# Fitting a helical minibinder to an acyl carrier protein

This site on an acyl carrier protein from Actinomycetes posed a problem of mixed chemistry: greasy side chains lay among charged ones, mostly acidic. A binder had to cover the former without stripping water from charges it could not pair. All structures and effects on binding described here were computed, not measured.

Target sequence: MSETLIPTTTDHLSAVQAAVADALGIDASEAVPEATLLGELGAESIDLLDILFRLERATKVKITISDIADLLQGGIPDEEFGDENEVVNDRGLTHLESVLPQFDRSRLDEPLTAEGVLGLFTVQNLTDLLTERAQAAASA

Starting binder, 93 residues: GAEEVEALLEEIASLGLNSITFDLIARRTLEQLRERLAEVDRMEQTEASRRRKAYLEELMPYLVEIVREYLAIVRRKKAEQERRERGGGRRHQ

Predicted structure:
Amino acid sequence: MSETLIPTTTDHLSAVQAAVADALGIDASEAVPEATLLGELGAESIDLLDILFRLERATKVKITISDIADLLQGGIPDEEFGDENEVVNDRGLTHLESVLPQFDRSRLDEPLTAEGVLGLFTVQNLTDLLTERAQAAASA
Amino acid sequence: GAEEVEALLEEIASLGLNSITFDLIARRTLEQLRERLAEVDRMEQTEASRRRKAYLEELMPYLVEIVREYLAIVRRKKAEQERRERGGGRRHQ
């Protein structure tokens, strides 16, 4: 009975931090919520796979590379998300602002490339996705 | 194993850039996995190198399943688009 009253949001952040730390060989305290995985923490794409694999084993919630890609592009076709130079257009930027709370296009120093989009993804973004998926699984 | 990774890389190349973000993520991860598997195969066989190979082999089916599932979706969308284009293209205009 009392188990239903315990908040779980801190557990999700801690789980993500542990998975990131184990995959990258860093201390969990370095994986601050605002840190970008591929940029500030230095992860490569295969490290992201490793993080997601560890996270599923720890939490039983599956988040795939495809889930992250779908979040970032929102089902928008390639030709409507970026231009022929792979620069994210107005529709893509509007979508990114809707799904990444920390993202603000006015702070971009140069055009955002499609490759750069994955570099926006933070520890907190992964934590929020885990929380949403865990809540969806519990409600089912 | 490595044969499935090669097949997926060929399949991605044949489909082109259907999702810029996914193509970059999936293709790059497959290439990095292939590179790390090849590196481990060139190493002297020790307990450390066998453990590293085993871990990479554990990651491989996880990635393969994700990529195969996504490619199946892409193929269905392409087939649907081609049917609509053929139907539209057969009009007298």
């Amino acid at each position: 009975m009392s188990e239903t009253l315990i908040p779980t949001t801190t557990d999700h952040l801690s789980a993500v931090q542990a998975a990131v730390a184990d995959a990258l060989g860093i201390d969990a305290s370095e994986a601050v919520p605002e840190a970008t995985l591929l940029g500030e923490l230095g992860a490569e794409s295969i490290d992201l796979l490793d993080i997601l694999f560890r996270l599923e084993r720890a939490t039983k919630v599956k988040i795939t590379i495809s889930d992250i890609a779908d979040l970032l592009q929102g089902g928008i076709p390639d030709e409507e998300f970026g231009d022929e130079n792979e620069v994210v257009n107005d529709r893509g930027l509007t979508h990114l602002e809707s799904v990444l709370p920390q993202f603000d296009r006015s702070r971009l120093d140069e055009p955002l490339t499609a490759e750069g989009v994955l570099g926006l993804f933070t520890v907190q973004n992964l934590t929020d996705l885990l929380t949403e998926r865990a809540q969806a699984a519990a409600s089912a | 194993g490595a044969e499935e990774v090669e097949a997926l890389l060929e399949e991605i190349a044949s489909l082109g850039l259907n999702s810029i973000t996914f193509d970059l993520i999936a293709r790059r991860t497959l290439e990095q996995l292939r590179e790390r598997l090849a590196e481990v195969d060139r190493m002297e066989q020790t307990e450390a190198s066998r453990r590293r190979k085993a871990y990479l082999e554990e990651l491989m089916p996880y990635l393969v399943e994700i990529v195969r599932e996504y490619l199946a979706i892409v193929r269905r969308k392409k087939a649907e688009q081609e049917r609509r284009e053929r139907g539209g293209g057969r009009r007298h205009q």

Each candidate was made from the best design so far, the incumbent, and compared with it. Changes were carried forward only where stated.

## The target-facing sides of helices 2 and 3

Q32Y replaced a binder glutamine in helix 2 that lay against the target's Ile46 and hydrogen-bonded to its backbone. Due to this change, the predicted interaction was severely undermined. No reliable bound arrangement emerged, so a poor fit of the rigid ring was only a guess.

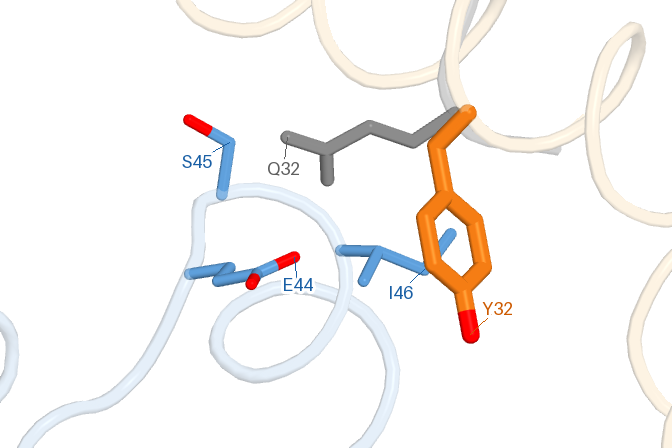
Q32Y is shown with the old side chain gray, the new one orange, and target residues Glu44, Ser45 and Ile46 blue. Throughout, dashed lines are the polar contacts of just the one model drawn; only those that persist from model to model count as bonds in the text.

I66Y changed a helix 3 isoleucine that rested on the target's Thr64. Put simply, the binder was predicted to stick less tightly. The tyrosine met the target's Ile65 instead, and binder Ile20 lost its hold on target Asp78, suggesting that the ring shifted the binder's seating.

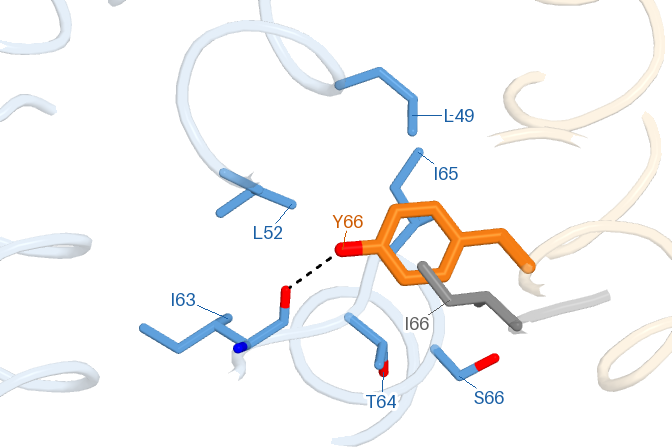
I66Y is shown near target Thr64, Ile65 and Ser66.

Y62V replaced a helix 3 tyrosine that covered the target's Leu49, Leu52 and Phe53 and hydrogen-bonded to its Glu56. Our calculations indicated that this disfavored complex formation. Valine reached only Phe53, probably too short to span the hydrophobic patch, and offered the acid no hydroxyl.

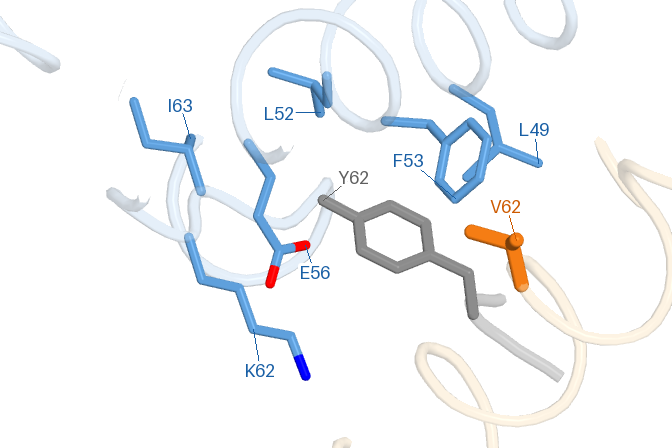
Y62V is shown with target Leu49, Leu52, Phe53 and Glu56.

L59V shortened a helix 3 leucine seated against the target's Asp50 and Phe53. Due to L59V, the modelled interaction was greatly weakened. Valine made no lasting target contact, and binder Tyr62 lost its bond to target Glu56. Leucine's extra reach apparently steadied neighbouring contacts too.

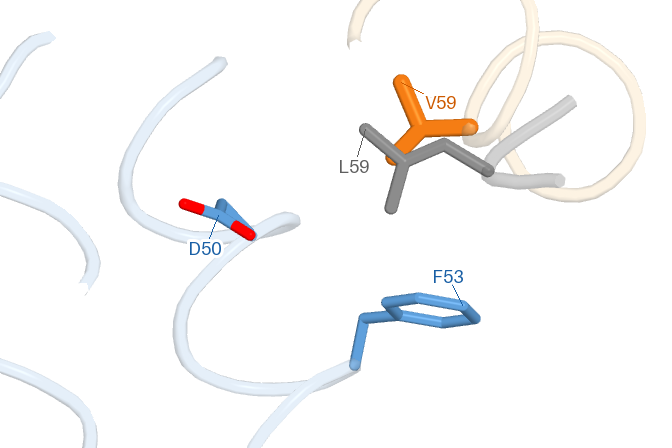
L59V is shown beside target Asp50 and Phe53.

F22N and I25S came together in helix 2, where Phe22 had touched the target's Ser66 and Ala69, and Ile25 its Ile65, Ala69 and Leu118. In short, the expected grip was far looser. The asparagine hydrogen-bonded to target Asp70, while the serine only grazed Ile65 and Leu118. Lost hydrophobic cover was a likely cause, though neither change was tested alone.

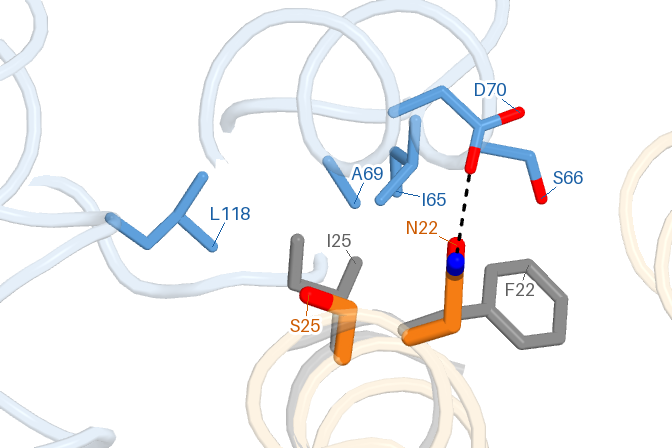
F22N and I25S are shown with target Ile65, Ser66, Ala69, Asp70 and Leu118.

L59Y returned to the leucine facing the target's Asp50 and Phe53. Our calculations indicated that tyrosine strongly disfavored the complex, which could not be modelled with confidence. With valine also faring badly, this position seemed to need leucine's particular size and shape.

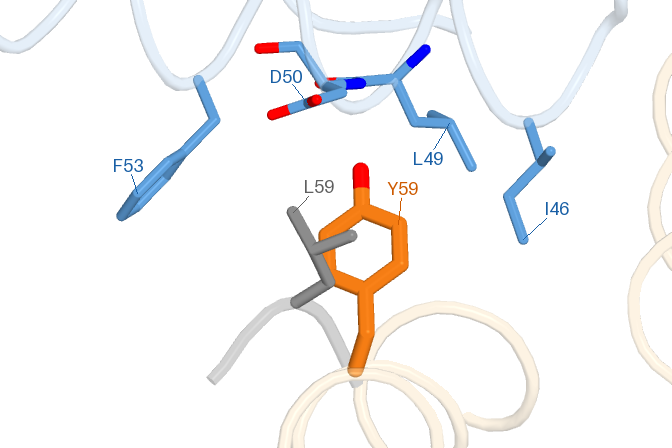
L59Y is shown with target Ile46, Leu49, Asp50 and Phe53.

I66F again replaced the isoleucine beside the target's Thr64. Due to this change, the computed interaction was undermined. Phenylalanine leaned on the target's Leu49 and Ile65, while binder Ile25 left target Ala69. Both aromatic replacements had given up Thr64, which pointed to ring bulk more than to tyrosine's hydroxyl.

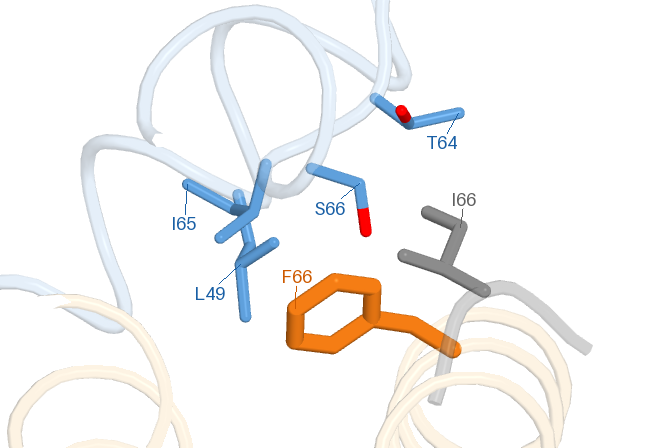
I66F is shown near target Leu49, Thr64 and Ile65.

## The loop before helix 2 and the length of helix 3

N18G and I73V altered a loop asparagine that brushed the target's Asp78 and a helix 3 isoleucine with no regular target partner. Put simply, the pair was predicted to make the binder stick more tightly, and this candidate became the incumbent. Glycine only skimmed the target's Gln73 and Asp78, and valine gained no partner, so contacts did not explain the gain. Glycine may have eased the turn into helix 2, but the credit could not be divided.

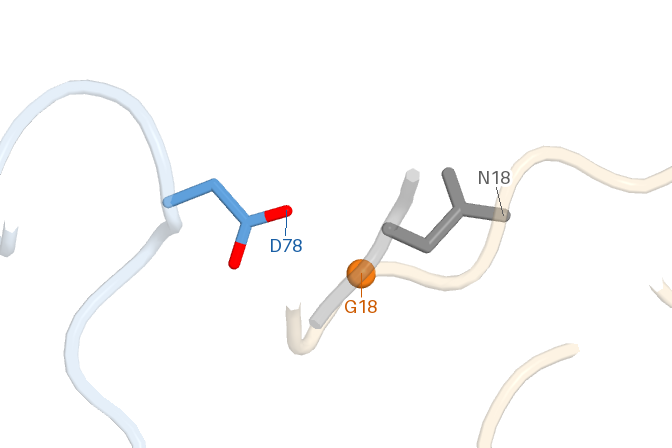
N18G is shown beside target Asp78.

L56F and E58D changed helix 3, where Leu56 had grazed target Ile46, and Glu58 had touched target Phe53 and formed a salt bridge with target Arg57. By our calculations, the pair strongly disfavored binding. The phenylalanine settled on Ile46, but the shorter aspartate lost both of glutamate's partners. The added packing may have been too little compensation, or itself disruptive.

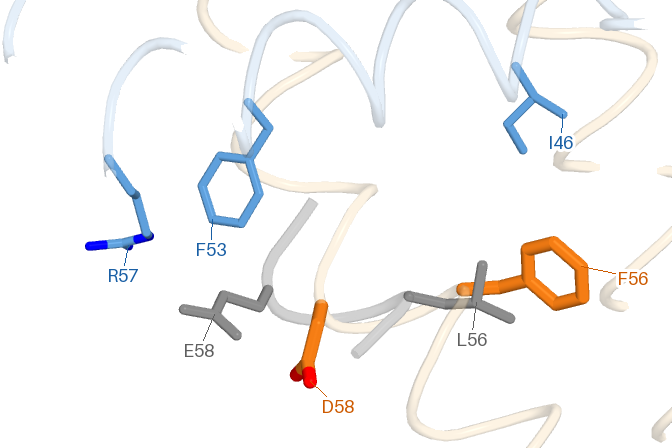
L56F and E58D are shown with target Ile46, Phe53 and Arg57.

F22L and Y62R replaced two binder aromatics: Phe22, then on the target's Ile65, Ser66 and Ala69, and Tyr62, on its Leu49, Phe53 and Glu56. Due to these changes, the predicted interaction was badly undermined. Leucine kept Ser66 and Ala69, while arginine kept only Phe53 and formed no salt bridge with Glu56. The loss echoed Y62V, although F22L may have contributed.

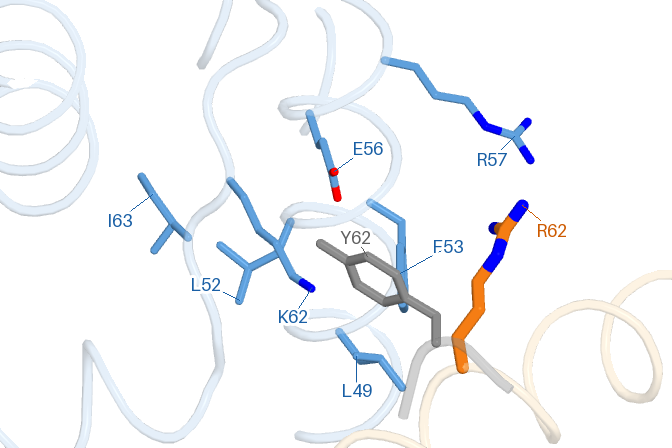
Y62R is shown with target Leu49, Phe53, Glu56 and Arg57.

V64L changed a helix 3 valine that had no persistent contact with the target. Put simply, the modelled binder stuck far more tightly, and V64L joined the incumbent. Leucine also stayed off the target, but binder Glu69 gained a salt bridge to target Lys62, while binder Leu63 left target Leu49. Leucine suits helices better than valine does, so the benefit plausibly came through the binder's own structure.

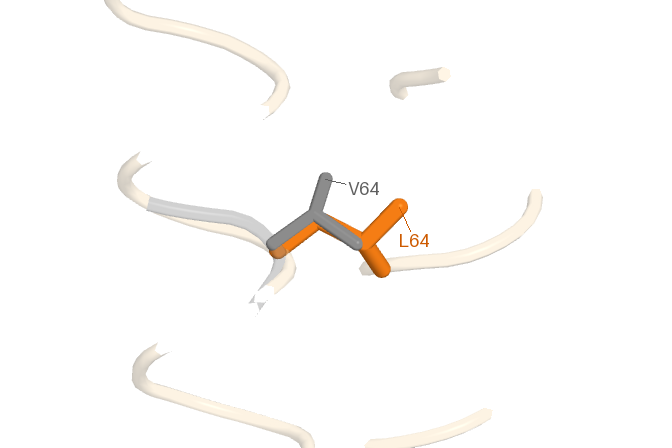
V64L is shown with no target residue close enough to draw.

E65P replaced the neighbouring glutamate, which formed a salt bridge with the target's Lys62. Our calculations indicated that this heavily disfavored complex formation. Proline held no target contact, and binder Tyr55 lost its packing on target Phe53 and its hydrogen bond to target Arg54. Besides removing a charge, proline probably distorted the helix, since it lacks a backbone amide hydrogen.

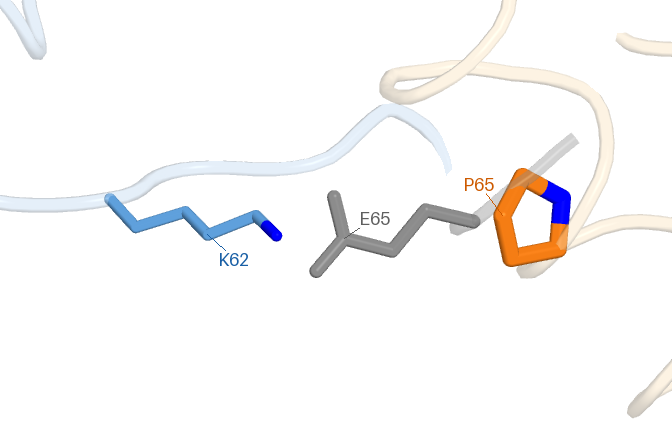
E65P is shown beside target Lys62.

## Opposite the target's Ile65 and Asp50

A26W and L59R changed a helix 2 alanine just within reach of the target's Ile65 and the leucine on its Asp50 and Phe53. Due to the pair, the computed interaction was severely weakened. The binder could not be placed reliably. Leucine's earlier sensitivity made arginine a suspect, but the bulky tryptophan could also have interfered.

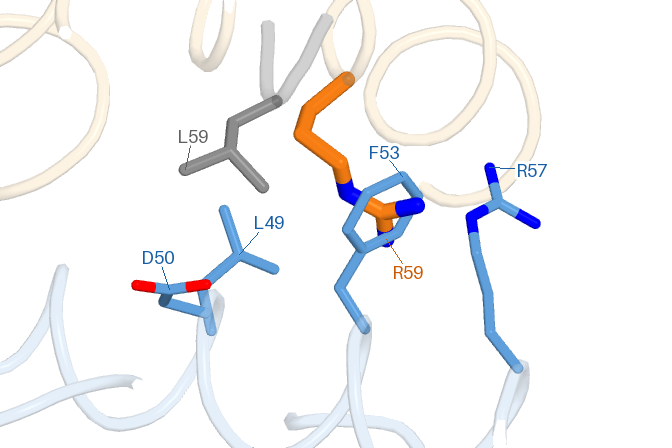
L59R is shown with the variant laid onto the earlier design's pose, near target Leu49, Asp50, Phe53 and Arg57.

A26I and Y55E altered the same alanine and a helix 3 tyrosine that lay across the target's Asp50, Phe53 and Arg54, hydrogen-bonding to both charged residues. In plain terms, the binder was expected to stick far less tightly. Isoleucine still only brushed target Ile65, and glutamate kept none of tyrosine's contacts. Losing the ring and placing an acid near Asp50 seemed the likelier cause, though it was not isolated.

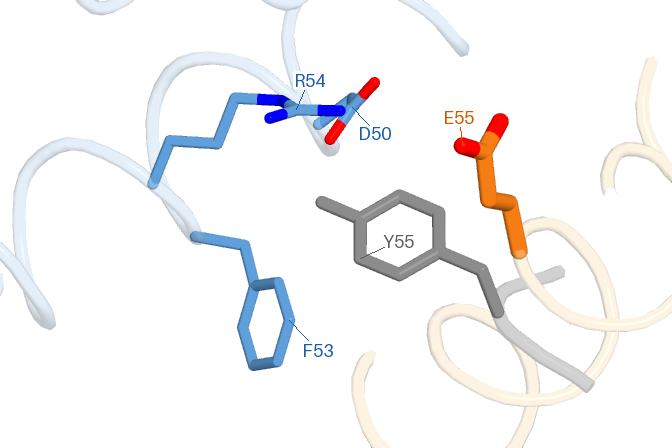
Y55E is shown with target Asp50, Phe53 and Arg54.

## The start of helix 2 and the middle of helix 3

T21I replaced a helix 2 threonine that touched the target's Ala69 and Gln73, making side-chain and backbone hydrogen bonds to the latter. Our calculations indicated that it disfavored the complex. Isoleucine added contacts with the target's Leu72, Phe81, Ala114 and Val117, but the side-chain bond vanished, as did the salt bridges from binder Glu65 and Glu69 to target Lys62. The extra packing apparently did not repay those losses.

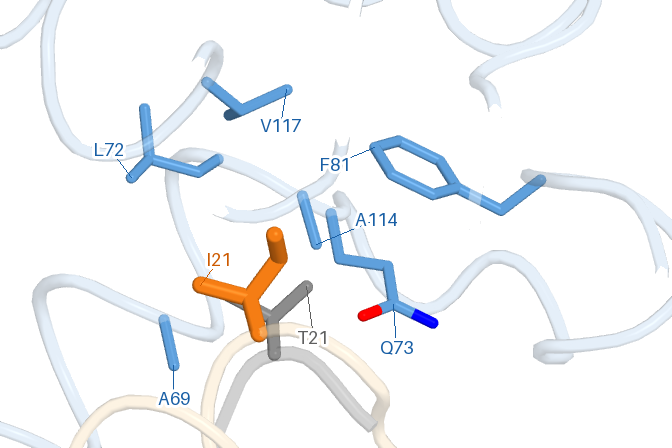
T21I is shown among target Leu72, Gln73, Phe81, Ala114 and Val117.

P61D changed a helix 3 proline that had no stable target partner. Due to P61D, the predicted interaction was reinforced, and the change was carried forward. Aspartate found no partner either. Elsewhere, binder Thr21 gained target Leu72 and binder Thr29 bonded to the backbone of target Ser45, while some other contacts lapsed. Removing proline may have made the helix more regular.

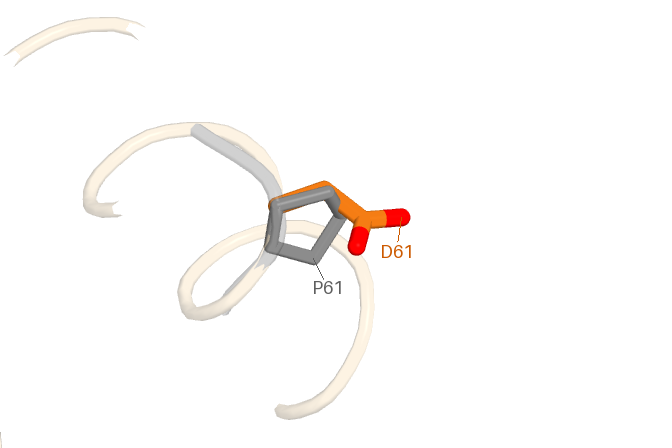
P61D is shown with no target residue near enough to draw.

T21M revisited the threonine, by then touching the target's Ala69, Leu72 and Gln73. Put simply, the binder was predicted to stick about as before, and the incumbent stayed. Methionine lost the side-chain hydrogen bond but reached the target's Phe81, Ala114, Val117 and Leu118, and the bridges to its Lys62 survived. A flexible chain perhaps fitted more easily than branched isoleucine, letting packing offset the lost bond.

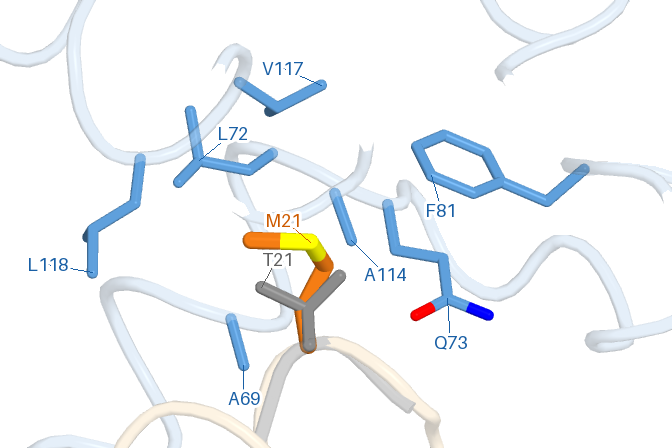
T21M is shown among target Gln73, Phe81, Ala114, Val117 and Leu118.

## The whole interface

The best design carried N18G, P61D, V64L and I73V, and its predicted binding was far better than that of the starting design.

Best design: GAEEVEALLEEIASLGLGSITFDLIARRTLEQLRERLAEVDRMEQTEASRRRKAYLEELMDYLLEIVREYLAVVRRKKAEQERRERGGGRRHQ

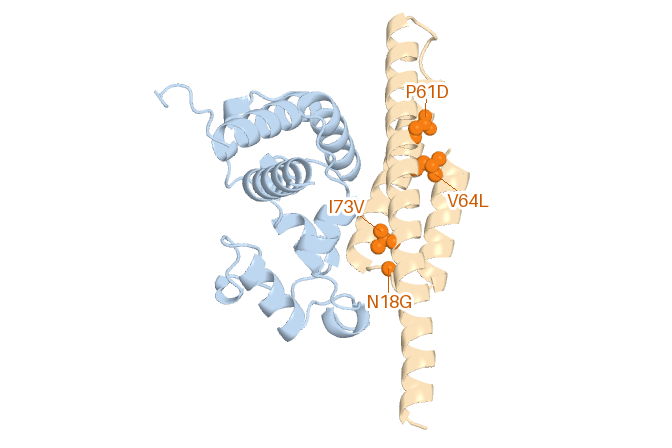
The final complex is shown with the target pale blue, the binder pale orange, and side chains that differ from the start as orange spheres.

On binder helix 3, the predictions favored Leu59 flanked by Tyr55 and Tyr62, covering the target's Phe53 while the tyrosines bonded to surrounding charges. They also favored a compact isoleucine at 66 and glutamates at 58, 65 and 69, the last two pairing with target Lys62. On helix 2, they favored Gln32 against the backbone of target Ile46, hydrophobic Phe22 and Ile25 near target Ile65, and threonine or methionine at 21. The evidence for positions 22, 25, 55 and 58 came only from paired changes, and for 69 only from contacts.

The predictions argued against aromatic rings at binder positions 32 and 66, resizing Leu59, replacing the tyrosines at 55 and 62, isoleucine at 21, and proline within helix 3. They favored keeping the contact residues and adjusting positions that scarcely met the target, probably because those helped the binder hold its shape.